The target is an ASCH domain-containing protein, possibly just one domain of it, with this sequence: MLPPDEVAALPRGEYALPGPLRDRLVAAILTGKKTTTSSLAAEYSLTHTPLPRPGDREVVVDSAGQPVCVTENEQVEIRPLGQVTTAHALGEGEGFANVAEWRAAHVEFWQSLATEPVPLDDDTDVVCVRFRVVQRL

Its site combines helices, strands and loops, with acidic side chains beside hydrophobic patches. The binder is a nanobody (VHH) that starts as: QLQLVESGGGLVQAGGSMRLSCAASGTLIFFFVGWHRQAPGKQRELVAKITGGGTDYDDSVKGRFTISRDNTKNTVYLQMNSLKVEDTAVYYCAAFTVSLKIPSYWGQGTQVTVSS

Folding the sequences together gives this model.
């Protein structure tokens, strides 16, 4: 169990923008339904940010910005968008029935936020993280 | 590393106008940008954001503030009209990756002071 000051020093894990979607994702994390998350590999290379690694920890925040739990990455893989696995898609905890639903939701999400058209195709590299909750706050 | 530099702040009388600029050191592809402000003794709050879906504003500034961007200069602007004393704050430009998995990038802030 990390003390409060060590938790405050961890990187923040934000899921979506604050609001109904974040509330659902955070609830899914806390109940264990959400064990995976996805990001675009190009973001890391463009920003010169190291990729996430197994063992990395972050503090998940709710829509009010309040810490709710600490997660630890168990597995990190880079997969082309066209090759994201069913296990990863289901692990998102959003009720996707299959990879196609996962893909449609994530492409829409990323495109709706991007200020310029983002080229997303089957070869686009996705950072696929599997994680677990290691501490409730 | 992406760097954001705000400019354009200063002193202005109530009812006046001011335009803030946020210059990015590189492309903003895969990013969206927001303007935030922090008044003395208050929490930092989102004022306006611009995404691929359009623009969005805090209710307190709707109709008075306009966020826009110039893709050729990697610059985002905040046009502030009909300024009120309550708009006095340090204004921060912030850029967020669309996955929200990389820490956001923040400028140093620019002071806006609205005198009565």
């Amino acid at each position: 169990m990390l003390p409060p000051d060590e938790v405050a020093a961890l990187p923040r894990g934000e899921y979506a923008l604050p609001g109904p979607l974040r509330d659902r994702l955070v609830a899914a994390i806390l109940t264990g339904k959400k064990t995976t998350t996805s990001s675009l590999a190009a973001e890391y290379s463009l920003t010169h940010t190291p990729l996430p690694r197994p063992g990395d920890r972050e503090v998940v925040v709710d829509s009010a910005g309040q810490p709710v739990c600490v997660t630890e990455n168990e597995q990190v893989e880079i997969r082309p968008l066209g090759q994201v696995t069913t296990a990863h898609a289901l692990g998102e905890g959003e009720g996707f029935a299959n990879v196609a639903e996962w893909r449609a939701a994530h492409v829409e999400f990323w495109q709706s936020l991007a200020t310029e058209p983002v080229p997303l195709d089957d070869d686009t590299d996705v950072v696929c993280v599997r994680f677990r909750v290691v501490q409730r706050l | 590393q992406l760097q954001l530099v705000e400019s354009g702040g200063g002193l202005v009388q109530a009812g006046g106008s001011m335009r803030l600029s946020c210059a990015a050191s590189g492309t903003l592809i895969f990013f969206f940008v927001g303007w935030h402000r922090q008044a003395p003794g208050k929490q930092r709050e989102l004022v306006a954001k611009i995404t691929g879906g359009g623009t969005d504003y805090d209710d307190s500034v709707k109709g008075r503030f306009t966020i826009s961007r110039d893709n050729t200069k990697n610059t985002v602007y905040l046009q502030m009209n009909s300024l009120k004393v309550e708009d006095t704050a340090v204004y921060y430009c912030a850029a967020f990756t669309v996955s929200l998995k990389i820490p956001s990038y923040w400028g140093q802030g620019t002071q806006v002071t609205v005198s009565s």

Every structure and binding effect described here is computed, not measured. Numbering runs sequentially along each chain and follows no antibody scheme. At the start, CDR1 lies against target L40, A42, E43, T47 and V118, CDR2 follows the backbone of target S112 to A114, and CDR3 reaches target L17, S39, E43 and W110. All substitutions are in the binder.

Q: Does F30G/F31L render the starting design less effective at binding the target?

A: Yes, it is predicted to be less effective, so the start remains the running best. In CDR1, F30 rests against target L40, A42, E43 and V118, while F31 touches target T47 and hydrogen-bonds through its backbone to target T115. The variant cannot be placed reliably. Losing two aromatic rings plausibly costs hydrophobic contact, but their shares cannot be separated.

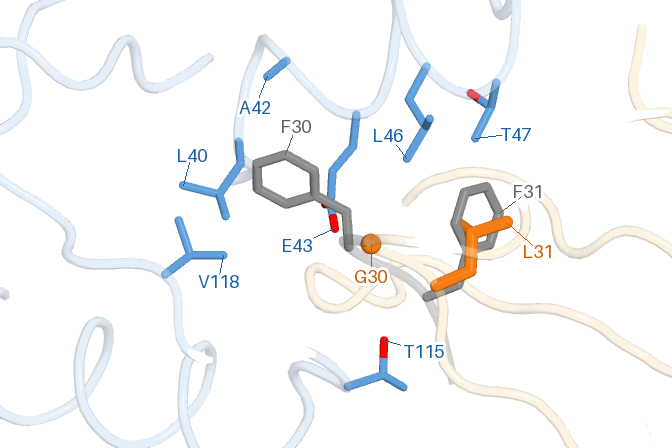
F30G/F31L near target L40, E43, T47 and V118, with old side chains gray, new ones orange and target residues blue. Here and below, any dashes link polar atoms that lie close in one sampled model; some don't hold up in repeat predictions, and the text doesn't count them.

Q: Could you say whether G53R/P103R is likely to hurt the interaction?

A: No, it is predicted to help, and this variant becomes the running best. In CDR2, R53 keeps the glycine's backbone hydrogen bond to target S112 and adds a salt bridge to target E108. In CDR3, P103 has no lasting contact, whereas R103 lies against target E43, Y44 and T49 and pairs its charge with E43.

The surrounding loop adjusts too. Binder L100 gains a backbone hydrogen bond to target A16, while binder T97 and S99 each lose a hydrogen bond to target E43. Arginine suits acidic neighbours, though this trial alone cannot show which substitution matters.

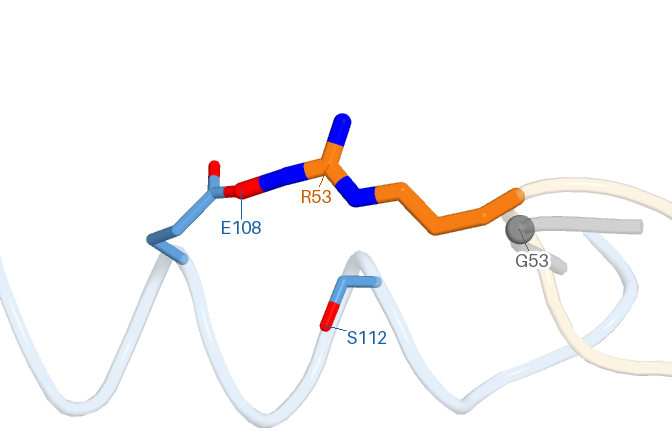
G53R beside target E108 and S112.

Q: Does F32Y favour or disfavour binding?

A: It is predicted to do neither, and F32 stays. Both rings at this CDR1 position contact target L17 and L113. The leucines appear to accept either aromatic side chain, with no evident benefit from the added hydroxyl.

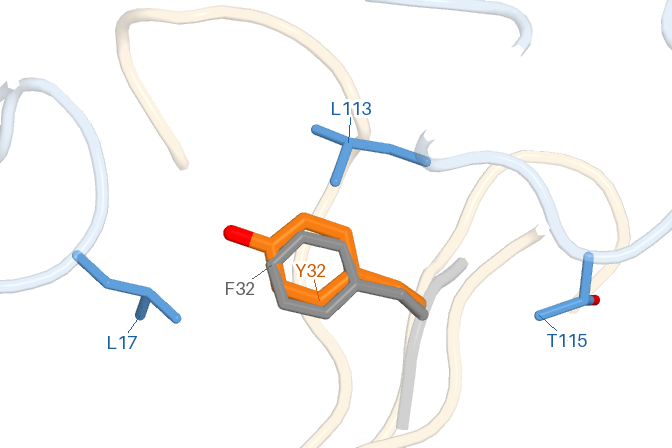
F32Y with target L17, L113 and T115.

Q: What happens to binding in the T51V/R53Q variant?

A: Predicted binding goes down, and the pair is discarded. V51 touches target L113 just as threonine does. Q53 gives up the arginine's links to target E108 and S112 for a hydrogen bond to the backbone of target T115. Between them, binder G52 loses its backbone bonds to target S112 and A114, which suggests that CDR2 has slipped out of its close backbone pairing.

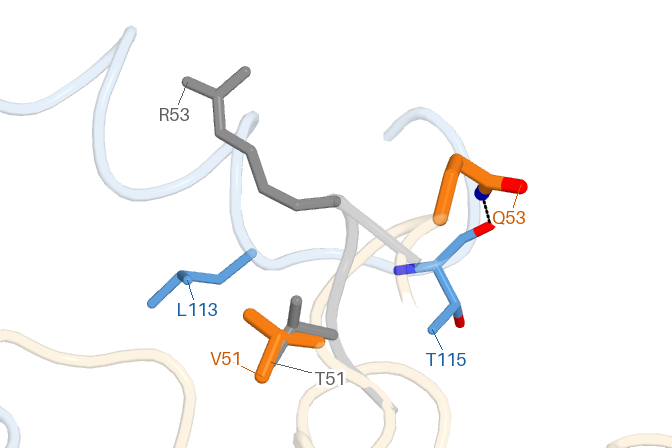
T51V/R53Q near target L113 and T115, with the old binder laid onto the new pose.

Q: Does I102L/R103P make the binder less effective?

A: Yes, modelled binding is weaker, and neither substitution is kept. In the running best, I102 contacts target E14, A16 and L17 and forms a backbone bond with E14, while R103 occupies the patch of target E43, Y44 and T49. Proline abandons that patch and its salt bridge, and L102 moves there, much like I102 in the starting design. Position 103 may therefore decide how CDR3 lies across the site.

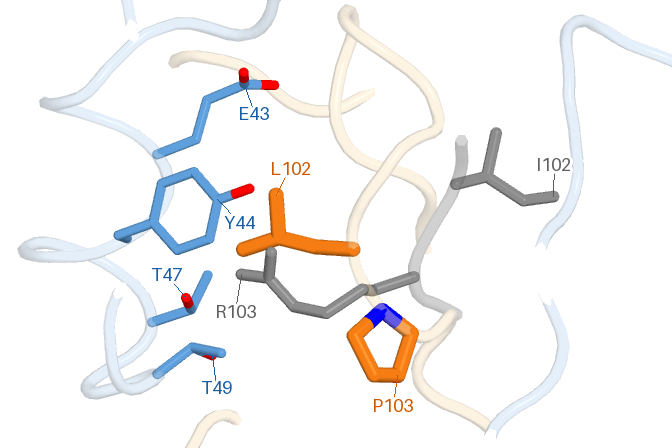
I102L/R103P near target E43, Y44, T47 and T49, with the old binder superimposed on the new pose.

Q: Is S99F/K101V likely to hurt the interaction?

A: Yes, it is predicted to hurt badly, so the running best stands. S99 hydrogen-bonds to target E43, and K101 touches target Y15 and forms a salt bridge with target E58. Neither new side chain can supply those polar bonds, and phenylalanine may be too bulky for the serine's space. This is an inference, since no dependable pose emerges for the variant.

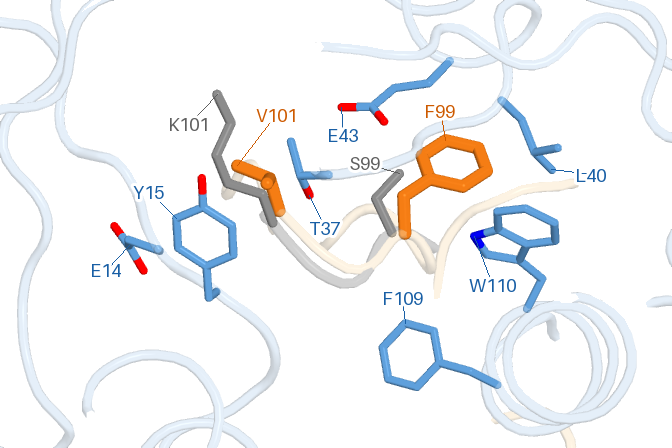
S99F/K101V among target E14, Y15, E43, F109 and W110.

Q: Does the reversion R53G favour or disfavour binding?

A: Neither, as computed, and R53 is retained. Glycine loses the salt bridge to target E108 but preserves the backbone bond to target S112. The arginine side chain thus looks dispensable, which points to P103R as the main source of the gain from G53R/P103R.

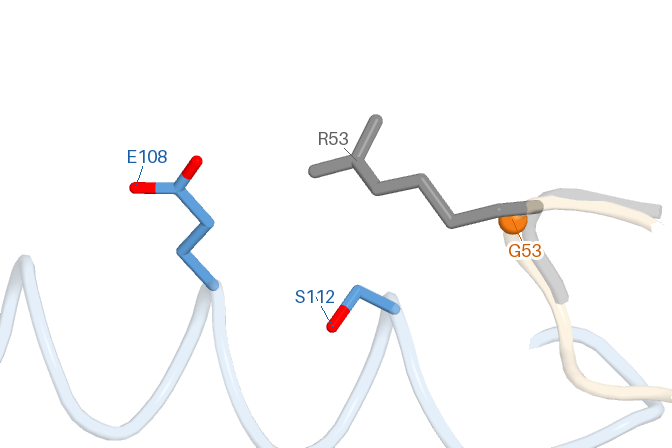
R53G beside target E108 and S112.

Q: What happens to binding with F31H/T51L?

A: It is predicted to fall sharply, and the pair is dropped. F31 rests on target T47, whereas the more polar H31 only grazes the target. L51 still meets target L113, but binder F32 loses that leucine, and binder G52 loses its backbone bonds to target S112 and A114. As with T51V/R53Q, replacing T51 accompanies a loosened CDR2, although the loss of F31 may also contribute.

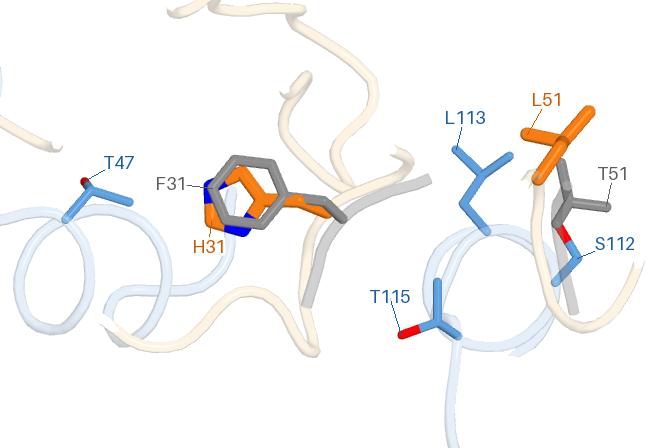
F31H/T51L with target T47, S112, L113 and T115.

Q: Does S99G/Y105L render the binder less effective?

A: No, it is expected to be about equally effective, and the running best is unchanged. G99 forfeits the serine's hydrogen bond and merely brushes target E43, F109 and W110. L105 settles against target T47, which Y105 only skims. Either the serine's bond is expendable when the replacement is small, or new contacts offset its loss.

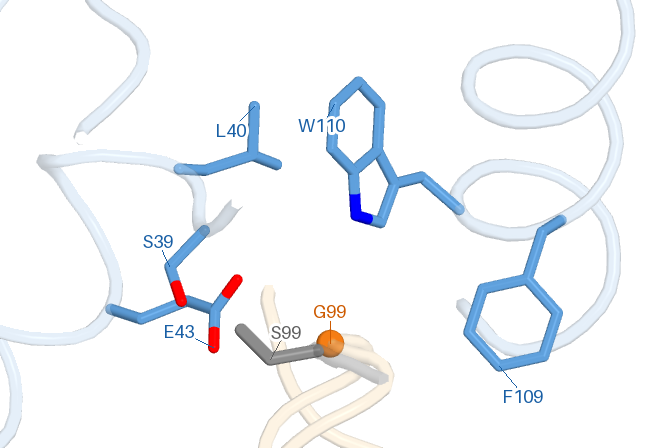
S99G among target S39, L40, E43, F109 and W110.

Q: Could you tell me whether F30L/L100Y is likely to hurt the interaction?

A: No, the prediction is that it helps, and both substitutions enter the running best. L30 keeps the phenylalanine's contacts with target L46 and V118 and adds target A42 and E43. Y100 retains the backbone bond to target A16 and the contacts with target L25 and F109, while extending to target E94 and H106. Both loops appear to fit more fully, so neither substitution takes sole credit.

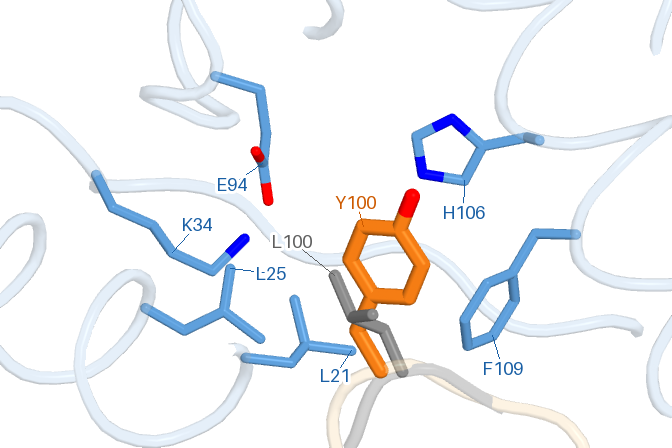
L100Y among target L25, E94, H106 and F109.

Q: Does I29T/R53A favour or disfavour binding?

A: It does neither in the prediction and is not adopted. I29 makes only glancing contacts, while T29 hydrogen-bonds to target E116. A53 loses the salt bridge to target E108 and retains only the backbone bond to target S112. As with R53G, the backbone seems to be the useful part of position 53.

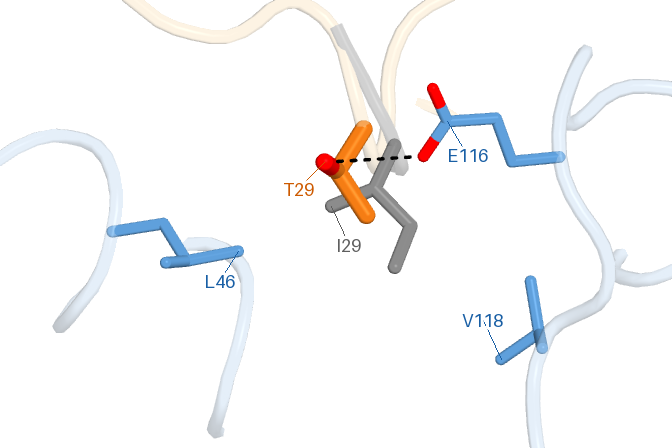
I29T near target L46, E116 and V118.

Q: What happens to binding in the Y100L/I102Q variant?

A: Computed binding stays about level, so Y100 and I102 remain. L100 loses the tyrosine's reach to target E94 and H106, and Q102 keeps contact with target A16 but no longer packs against target E14. Both backbone bonds survive, from position 100 to target A16 and from 102 to target E14. They may matter more than these side-chain differences.

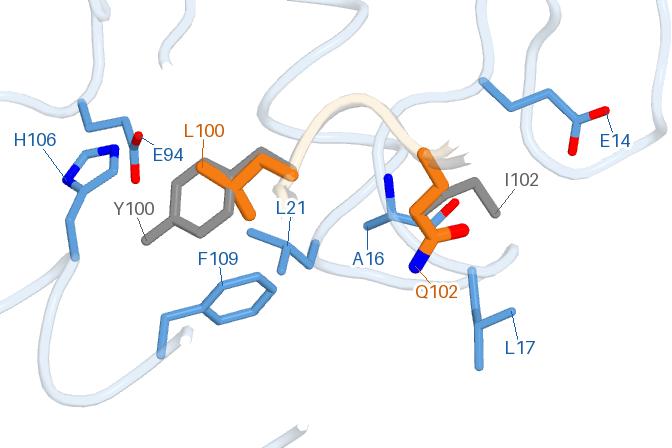
Y100L/I102Q with target E14, A16, E94, H106 and F109.

Q: Does T51L/S99L leave the binder less effective?

A: Yes, it is predicted to be far less effective and is set aside. T51 contacts target L113 and S99 hydrogen-bonds to target E43, but the variant has no trustworthy pose for comparison. Each change puts a larger, nonpolar side chain in place of a small polar one. Crowding is plausible at either position, given the earlier large losses with pairs containing T51L or S99F.

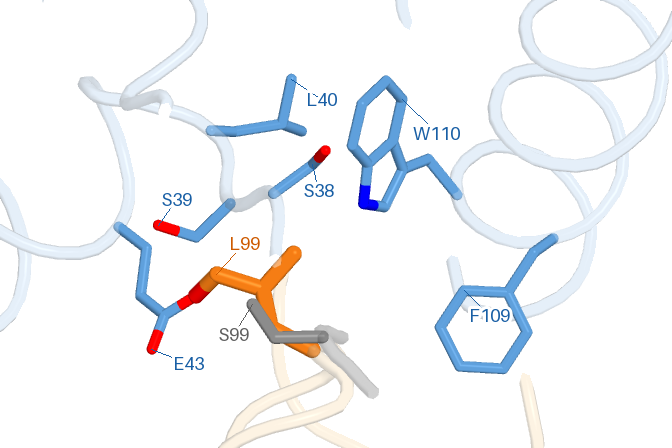
S99L among target S38, S39, E43, F109 and W110.

Q: Is R103N likely to hurt the interaction?

A: No, the modelled interaction stays much the same, and R103 is carried on. Arginine contacts target E43, Y44 and T49, with a salt bridge to E43 and hydrogen bonds to target T47 and T49. Asparagine simply hydrogen-bonds to target E43, while binder Y105 picks up a bond to target T49. Positive charge appears unnecessary, so the earlier gain may come from replacing proline with a flexible, polar residue.

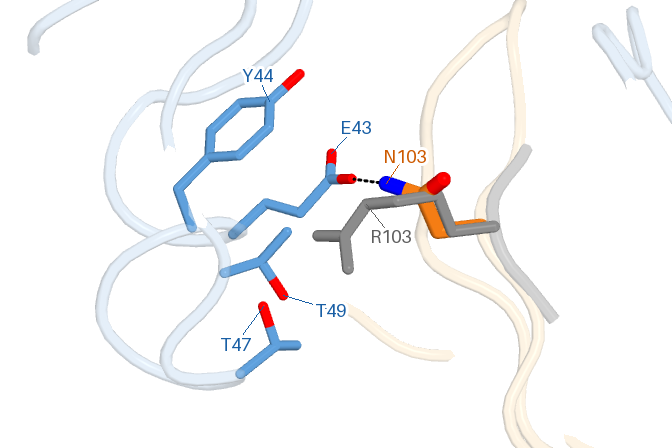
R103N beside target E43, Y44, T47 and T49.

Q: Does I29H/V33K favour or disfavour binding?

A: It is expected to do neither, and the running best stays. H29 leans on target E116, which I29 hardly reaches, and K33 hydrogen-bonds to target T115, where V33 has no stable contact. Meanwhile, framework R69 loses its own bond to target T115, and binder L30 loses contact with target E43. The gains and losses may simply cancel.

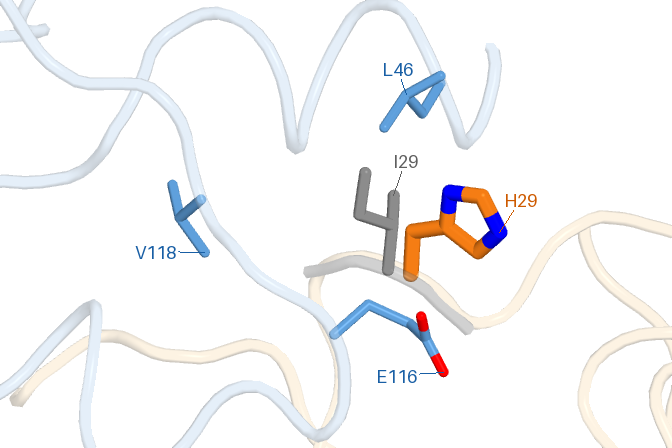
I29H near target L46, E116 and V118.

Q: What happens to binding with Y100P?

A: Predicted binding goes up, and P100 joins the running best. Proline gives up contact with target L25 and E94, yet keeps target H106 and F109 and the backbone bond to target A16. Next door, binder S99 gains contact with target S39 and a hydrogen bond to target W110, as binder V98 loses its bond to that tryptophan. The proline ring may hold CDR3 in a shape that suits the site, outweighing its shorter reach.

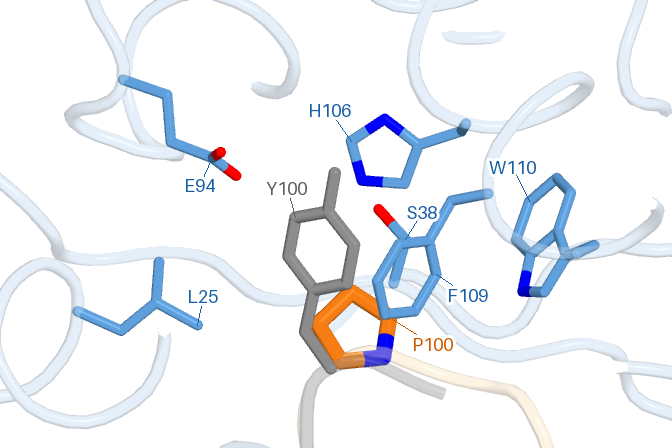
Y100P among target L25, E94, H106, F109 and W110.

Q: Does T97A render the binder less effective?

A: Yes, computed binding is far weaker, so T97 stays. Both residues touch target E43, and that contact does not explain so large a loss. Elsewhere in CDR3, S99 loses target S39 and W110 and I102 loses its packing against target E14, although other bonds form. The branched, polar threonine may support the loop's shape.

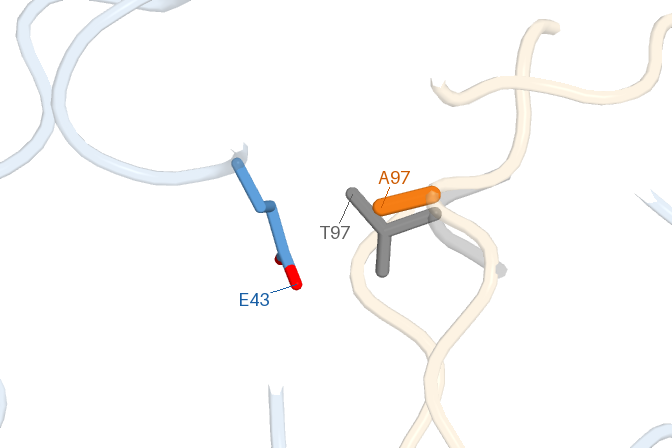
T97A beside target E43.

The best design overall is the one from the Y100P trial. It carries F30L/G53R/L100P/P103R relative to the start and is predicted to bind far better, with a confidently modelled interface. Its sequence is: QLQLVESGGGLVQAGGSMRLSCAASGTLILFFVGWHRQAPGKQRELVAKITGRGTDYDDSVKGRFTISRDNTKNTVYLQMNSLKVEDTAVYYCAAFTVSPKIRSYWGQGTQVTVSS

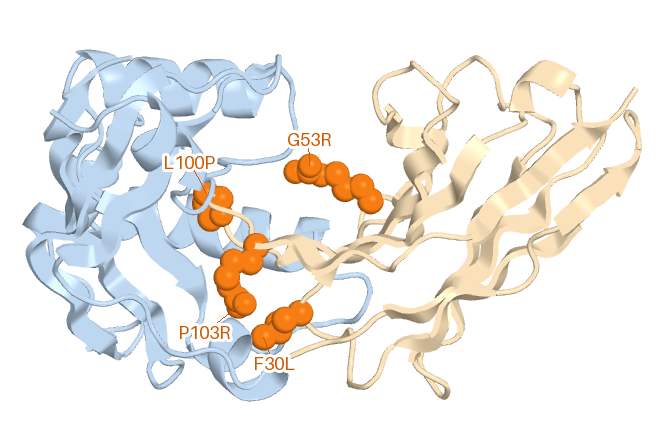
The whole final complex, with the target pale blue, the binder pale orange and the side chains that differ from the start as orange spheres.

The predictions favour a binder whose CDR3 pairs its backbone with target A16 and E14 through positions 100 and 102, while presenting polar groups to target E43. The clearest evidence supports threonine at 97, proline at 100, and a polar residue such as arginine or asparagine at 103. Position 99 appears to need a small side chain. K101 complements target E58, though its contribution is never isolated.

In CDR2, the favoured designs keep T51 against target L113 and G52 paired with the target backbone, while position 53 accepts arginine, alanine or glycine. In CDR1, they keep hydrophobic cover: leucine at 30 by target L46 and V118, phenylalanine at 31 on target T47, and an aromatic ring at 32 against target L17 and L113.

The predictions disfavour alanine at 97 and proline at 103. On the evidence of paired substitutions only, they also disfavour bulk at 99, nonpolar replacements at 51, and giving up F31. Extra salt bridges or hydrogen bonds from positions 29, 33 and 53 bring little predicted benefit, and well-seated loops appear to matter more.